The binder covers a largely helical surface of a DUF3408 domain-containing protein, where tyrosines and a loop isoleucine lie alongside charged glutamate, arginine and lysine side chains. All structures and effects on binding described here are computed, not measured.

Target sequence: MITTKITIKPHLAEYIIGKYNACELGPIRFPDRDDLYHTVFSLTEKRPNNCPVDSGNLELVLPERREGKSPLTFNYLGYRSVKIIEKKIETRLWAELHDLIDENKHFYGIQYIESVAYFMRKYAIVSISEDALLKNYYRWREIVRQKKRRRSYQKREL

Starting minibinder, 91 residues: GGMSVKDFLKILRRLEKKVNASGLIQVYFALGQKKNGKYVVLNEDGKPIVESKDLDEAAKIVVKYILKKNPKLKEVVDRALEEAEEEIKKD

Predicted structure:
């Protein structure tokens, strides 16, 4: 088992740890069917000469496939690769949160801030504010509303 | 009449804190209210375990839910409820 450590935004590390490692501290192993598994596999490189010891707030088990890059050789994630992984984790967090807020309000009348608080408790997210997550949700709602307005105007032009 | 939403939330948070600290199970609750006035409580899987207009009834159902998952938590639950009552009296 070969691992590497990466540094990402603390609340994203908390989310992944809470989602994939509920019981014990340890390296995170993504399921083979998970897009993050494939993303990490595609981004591993040969370790450069004089590379510092890996450090960071998230330890990942490197993917191993029967065909392709061996983690014995391809075990390095550069700065740009870490940013790609971080962005995919962030997109996943937002998608899950936005869906939770919408569904909880629609089906059960749960207030938006209560859904945010519930999400943060479930994954032990403490390094970002409830307000920051709620503001992200409102920005997303406005983007969705503007896209619907644009489609309506495009339809009328025909 | 009946228990306020503020007091009910104190009970839920105290139950979560004490039960989760035991290490035996993990519980998380969310409270909502439908337009018909009925309160809904979701469990850690996002499933509704209570639908009631009466928050005193809802508290009893939440306690039963926890004890059904692990009856050994009786003392933990009792202590959590005592601490919540003390917190409510402070207000």

In the starting model, Arg13 and Glu16 of binder helix 1 form salt bridges with target Glu114 and Arg121, respectively. Binder Tyr28 and Ala30 rest against target Tyr118, while binder Val40, Leu42 and Pro48 cover target Tyr108. Each design is made from and compared with the baseline, the best sequence up to that point.

## Design 1: Lys74Gln

Lys74Gln is predicted to leave binding essentially unchanged. The position lies in binder helix 3, where neither the charged lysine nor the neutral glutamine keeps contact with the target. The starting sequence remains the baseline.

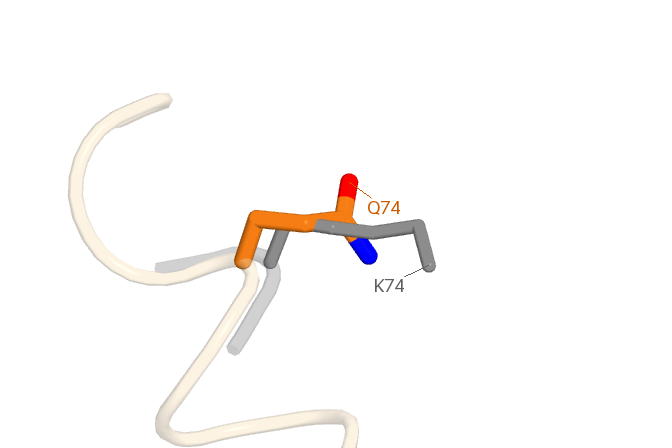
Lys74Gln, with the old side chain in gray and the new in orange; target residues, blue in close-ups, are too distant to appear here. Dashes in these pictures mark polar contacts in a single prediction; the description keeps to bonds found in a majority of the models.

## Design 2: Tyr28Arg

Tyr28Arg is predicted to weaken binding greatly. In this binder loop, tyrosine lies against target Tyr118, Arg121 and Lys122, whereas arginine retains only Arg121 and brings a like charge close to it. Binder Glu16 also loses its salt bridge to Arg121, Phe29 its backbone hydrogen bond to that residue, and Ala30 its packing with Tyr118. Repulsion and the missing ring probably combine to unsettle the region, and Tyr28 is kept.

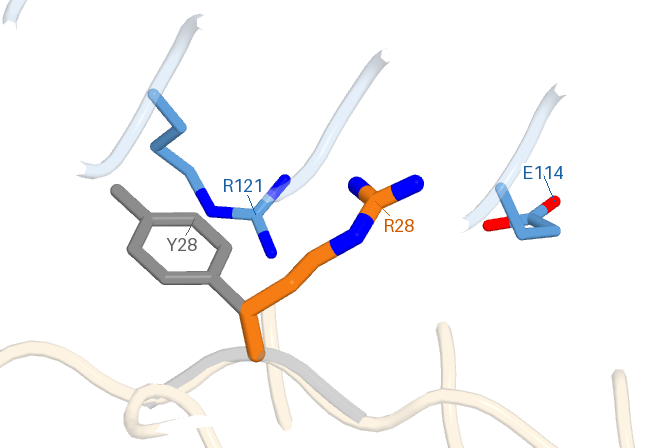
Tyr28Arg with target Glu114 and Arg121, the old binder superimposed on the new pose.

## Design 3: Glu16Gln + Ala30Leu

Together, Glu16Gln + Ala30Leu weaken predicted binding. Neutral glutamine in helix 1 gives up the salt bridge to target Arg121. In strand 1, leucine reaches target Ile110 and Glu114 as well as Tyr118, alanine's partner. Meanwhile, binder Tyr28 loses target Lys122, and the binder's Phe29 backbone loses its hydrogen bond to Arg121. Either the lost charge or the added bulk could be responsible, and neither substitution is retained.

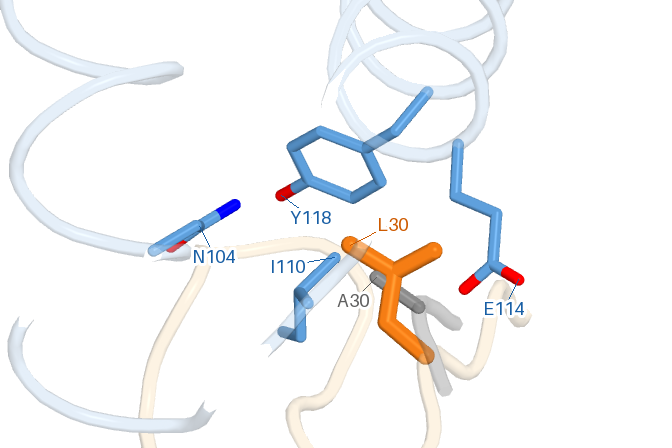
Ala30Leu with target Asn104, Ile110, Glu114 and Tyr118.

## Design 4: Leu9Lys

Leu9Lys is predicted to strengthen binding. Leucine at this helix 1 position has no lasting contact with the target, while lysine just grazes target Glu114. A positive charge near that carboxylate may add electrostatic attraction, although the model shows no salt bridge between them. This design becomes the baseline.

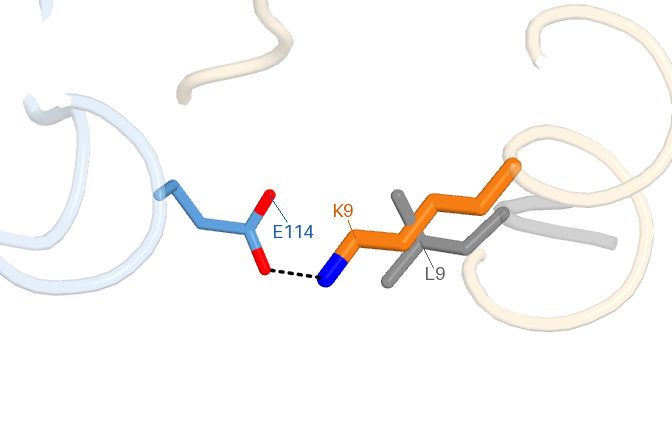
Leu9Lys with target Glu114.

## Design 5: Ser4Thr

With Ser4Thr, predicted binding stays about the same. Threonine adds a methyl group in a loop near the binder's N terminus, but neither residue engages the target consistently. Ser4 stays.

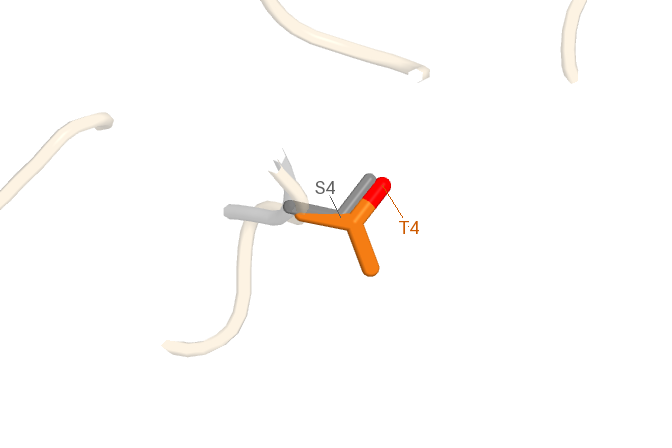
Ser4Thr, with no target residue near enough to draw.

## Design 6: Asp45Lys

Asp45Lys has no appreciable predicted effect on binding. Aspartate and lysine in this binder loop both merely brush target Tyr118, so the reversed charge appears to have no partner to attract or repel. The baseline is unchanged.

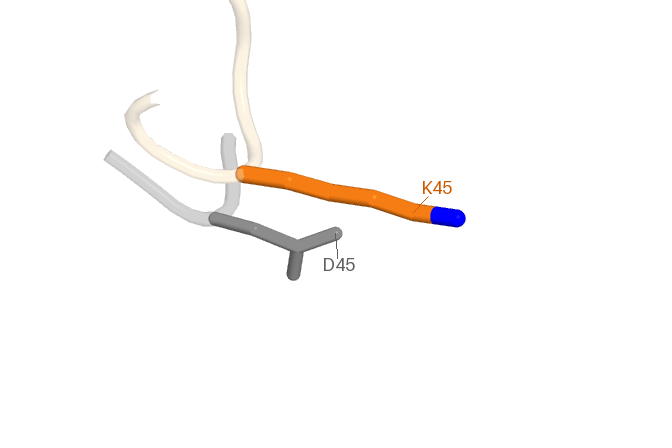
Asp45Lys, with no target residue within drawing range.

## Design 7: Val40Ile

Binding is predicted to hold steady with Val40Ile. Both β-branched side chains sit against target Tyr108 from binder strand 2, and the extra carbon of isoleucine finds no new partner. Valine seems sufficient and is kept.

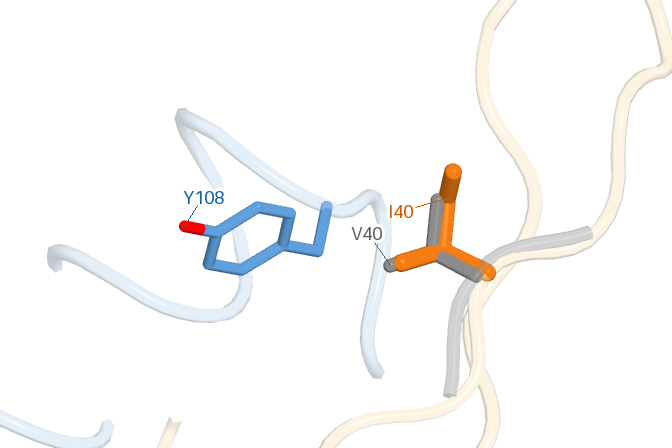
Val40Ile with target Tyr108.

## Design 8: Tyr28Gln

Tyr28Gln is predicted to weaken binding. Glutamine still meets target Tyr118, Arg121 and Lys122, and even adds hydrogen bonds to the backbone of Tyr118 and Lys122. These apparently do not make up for the broad, rigid face of an aromatic ring. The penalty is milder than with arginine, plausibly because glutamine places no positive charge beside Arg121. The baseline keeps tyrosine.

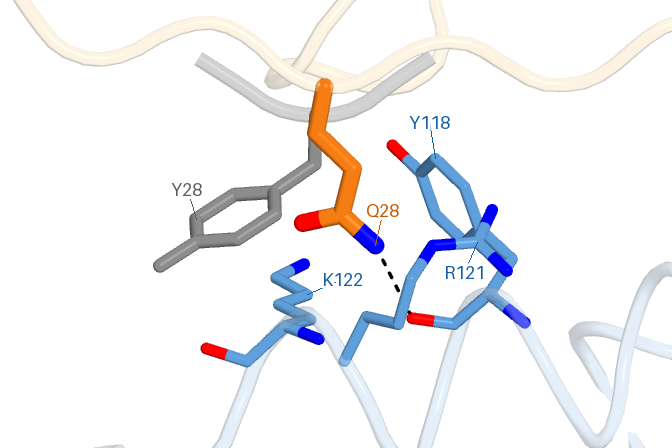
Tyr28Gln with target Tyr118, Arg121 and Lys122.

## Design 9: Phe8Leu + Lys18Asn

The pair Phe8Leu + Lys18Asn strengthens predicted binding. Both positions are in binder helix 1 and lack persistent target contacts before and after, so the contacts do not explain the gain. An effect on how the helix sits within the binder is possible, but neither substitution can be credited individually. Both join Leu9Lys in the baseline.

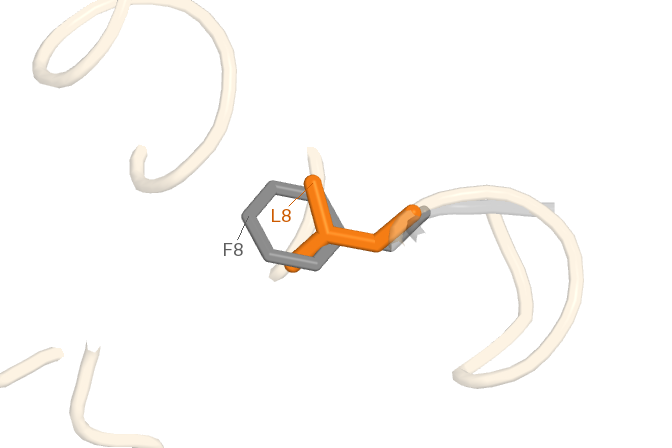
Phe8Leu, with no target residue close enough to show.

## Design 10: Val76Ile

Val76Ile makes little difference to predicted binding. It modestly enlarges a hydrophobic side chain in binder helix 3, which has no stable contact with the target in either form. It is not carried forward.

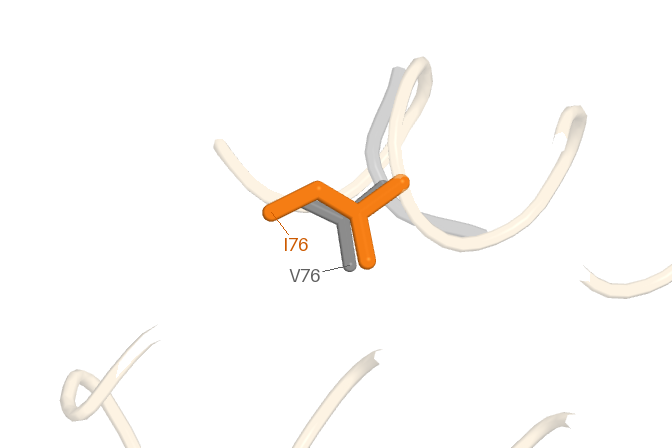
Val76Ile, with the target too distant to be drawn.

## Design 11: Leu42Ile

Stronger binding is predicted for Leu42Ile. From strand 2, isoleucine preserves leucine's packing with target Tyr108 and Ile110 and also reaches Tyr118, while binder Ala30 gains contact with Ile110. Moving the side-chain branch closer to the backbone may let the strands fit this hydrophobic patch more snugly. The substitution enters the baseline.

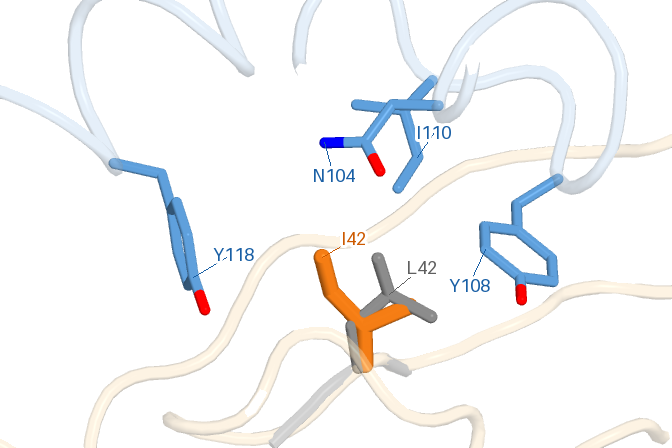
Leu42Ile with target Asn104, Tyr108, Ile110 and Tyr118.

## Design 12: Arg13Met

Arg13Met is predicted to be about neutral for binding. In helix 1, methionine forfeits the salt bridge to target Glu114 but also removes a positive charge beside target Arg121. It still lies against Arg121, and binder Glu16 gains packing there. The losses and gains may cancel, and Arg13 remains.

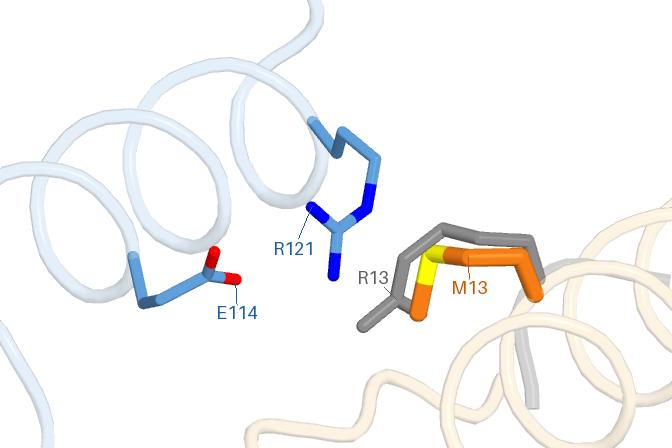
Arg13Met with target Glu114 and Arg121.

## Design 13: Ile42Val

Predicted binding with Ile42Val is comparable to the baseline. The smaller valine holds target Tyr108 and Ile110 but no longer reaches Tyr118. This suggests that isoleucine's advantage over leucine owes more to β-branching, which valine shares and which suits a strand, than to the Tyr118 contact. Ile42 is retained.

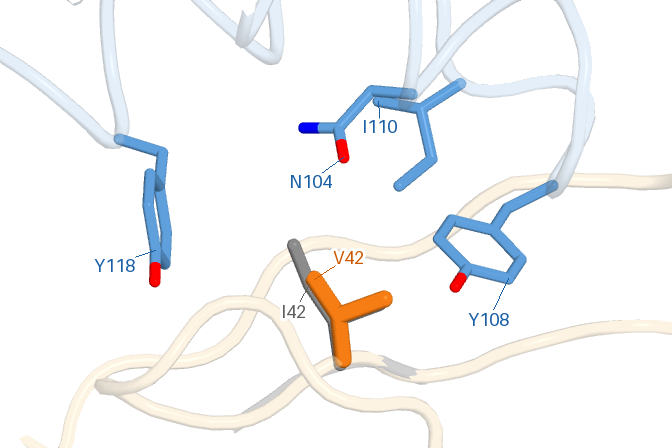
Ile42Val with target Asn104, Tyr108, Ile110 and Tyr118.

## Design 14: Arg13Met + Ala30Glu

Arg13Met + Ala30Glu is predicted to weaken binding severely. The binder cannot be placed reliably on the target, so its new contacts are unknown. Since Arg13Met alone is tolerated, suspicion falls on Ala30Glu, by itself or in combination. Alanine sits against target Ile110 and Tyr118, and glutamate would probably force a larger, charged group into that hydrophobic site, near target Glu114. Both substitutions are dropped.

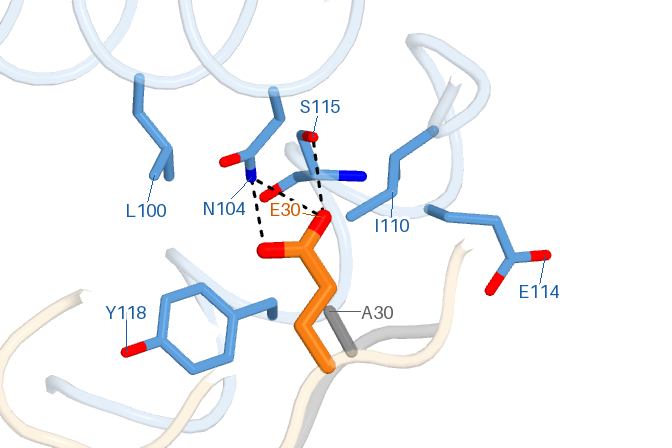
Ala30Glu with target Leu100, Asn104, Ile110, Glu114, Ser115 and Tyr118.

## Design 15: Lys34His

Lys34His leaves predicted binding much as it was. In the baseline, this strand 1 lysine leans on target Tyr108, whereas histidine forms a hydrogen bond to the backbone of target Phe107. The exchange appears roughly even, and lysine stays.

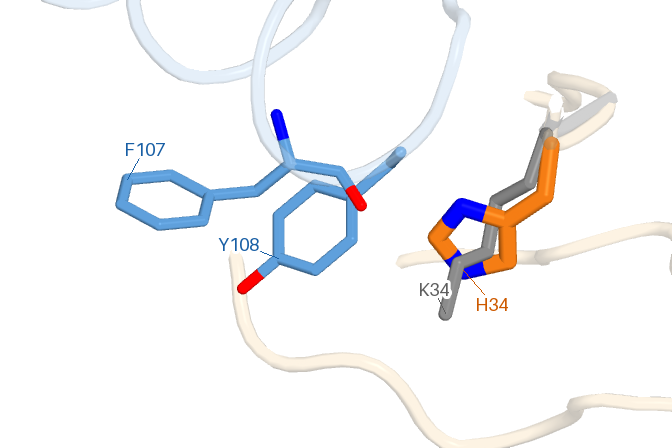
Lys34His with target Phe107 and Tyr108.

## Design 16: Ala30Leu

On its own, Ala30Leu is predicted to weaken binding. Leucine adds target Glu114 to alanine's contacts with Ile110 and Tyr118. However, binder Ile42 loses Ile110 and Tyr118, and binder Gln33 loses a backbone hydrogen bond with target Gly109. The larger side chain seems to wedge the strands away from the target, which may also contribute in design 3. Ala30 is kept.

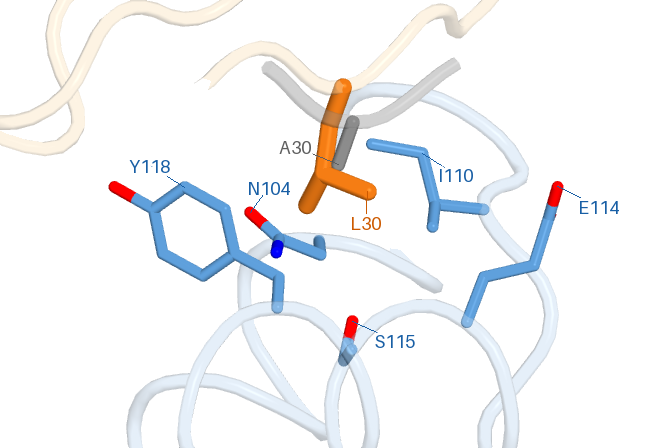
Ala30Leu with target Asn104, Ile110, Glu114, Ser115 and Tyr118.

## Design 17: Arg13Trp + Tyr28His

No clear change in binding is predicted for Arg13Trp + Tyr28His. Like methionine, tryptophan stays against target Arg121 while shedding both the Glu114 salt bridge and the like-charge pairing, and binder Glu16 again gains packing with Arg121. Histidine keeps target Tyr118 and Lys122 but loses Arg121. Its flat ring may replace tyrosine better than glutamine or arginine does, although the substitutions could be offsetting each other. Neither is adopted.

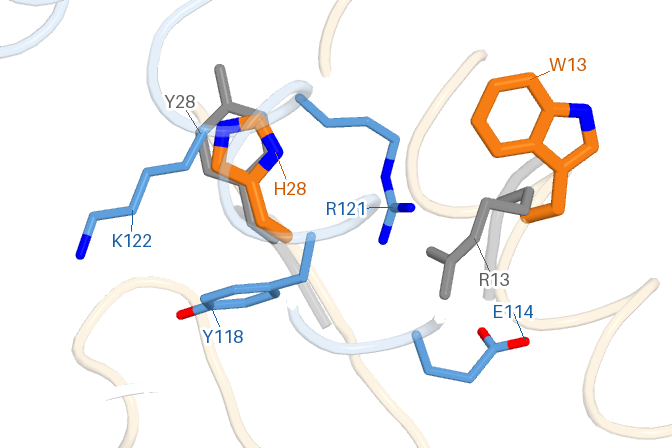
Arg13Trp + Tyr28His with target Glu114, Tyr118, Arg121 and Lys122.

## Final design

The best overall is design 11, which carries Phe8Leu + Leu9Lys + Lys18Asn + Leu42Ile. It is predicted to bind far more strongly than the starting binder, and its interface is modelled with confidence.

Final sequence: GGMSVKDLKKILRRLEKNVNASGLIQVYFALGQKKNGKYVVINEDGKPIVESKDLDEAAKIVVKYILKKNPKLKEVVDRALEEAEEEIKKD

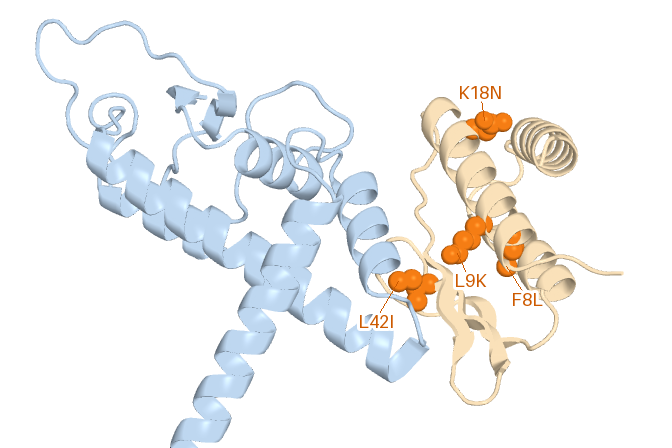
The final complex, with the target in pale blue, the binder in pale orange and side chains that differ from the start as orange spheres.

## What the predictions favor

The predictions favor close, uncrowded packing over target Tyr108, Ile110 and Tyr118. Binder position 30 does best with a small alanine, and position 42 with a β-branched isoleucine or valine, either of which also serves at position 40. Position 28 favors an aromatic ring against target Tyr118, Arg121 and Lys122, with tyrosine the best supported. Backbone hydrogen bonds from binder Phe29, Gln33, Asn43, Glu44 and Gly46 surround this packing.

In binder helix 1, lysine is favored over leucine at position 9, near target Glu114, and Leu8 and Asn18 are supported only as a pair. Glu16 supplies a salt bridge to target Arg121, though its contribution is not isolated. Position 13 accepts large side chains, charged or not, that lie against Arg121.

The predictions argue against added bulk, and probably negative charge, at binder position 30, and against trading the ring at position 28 for a flexible polar side chain, above all a positive one beside target Arg121.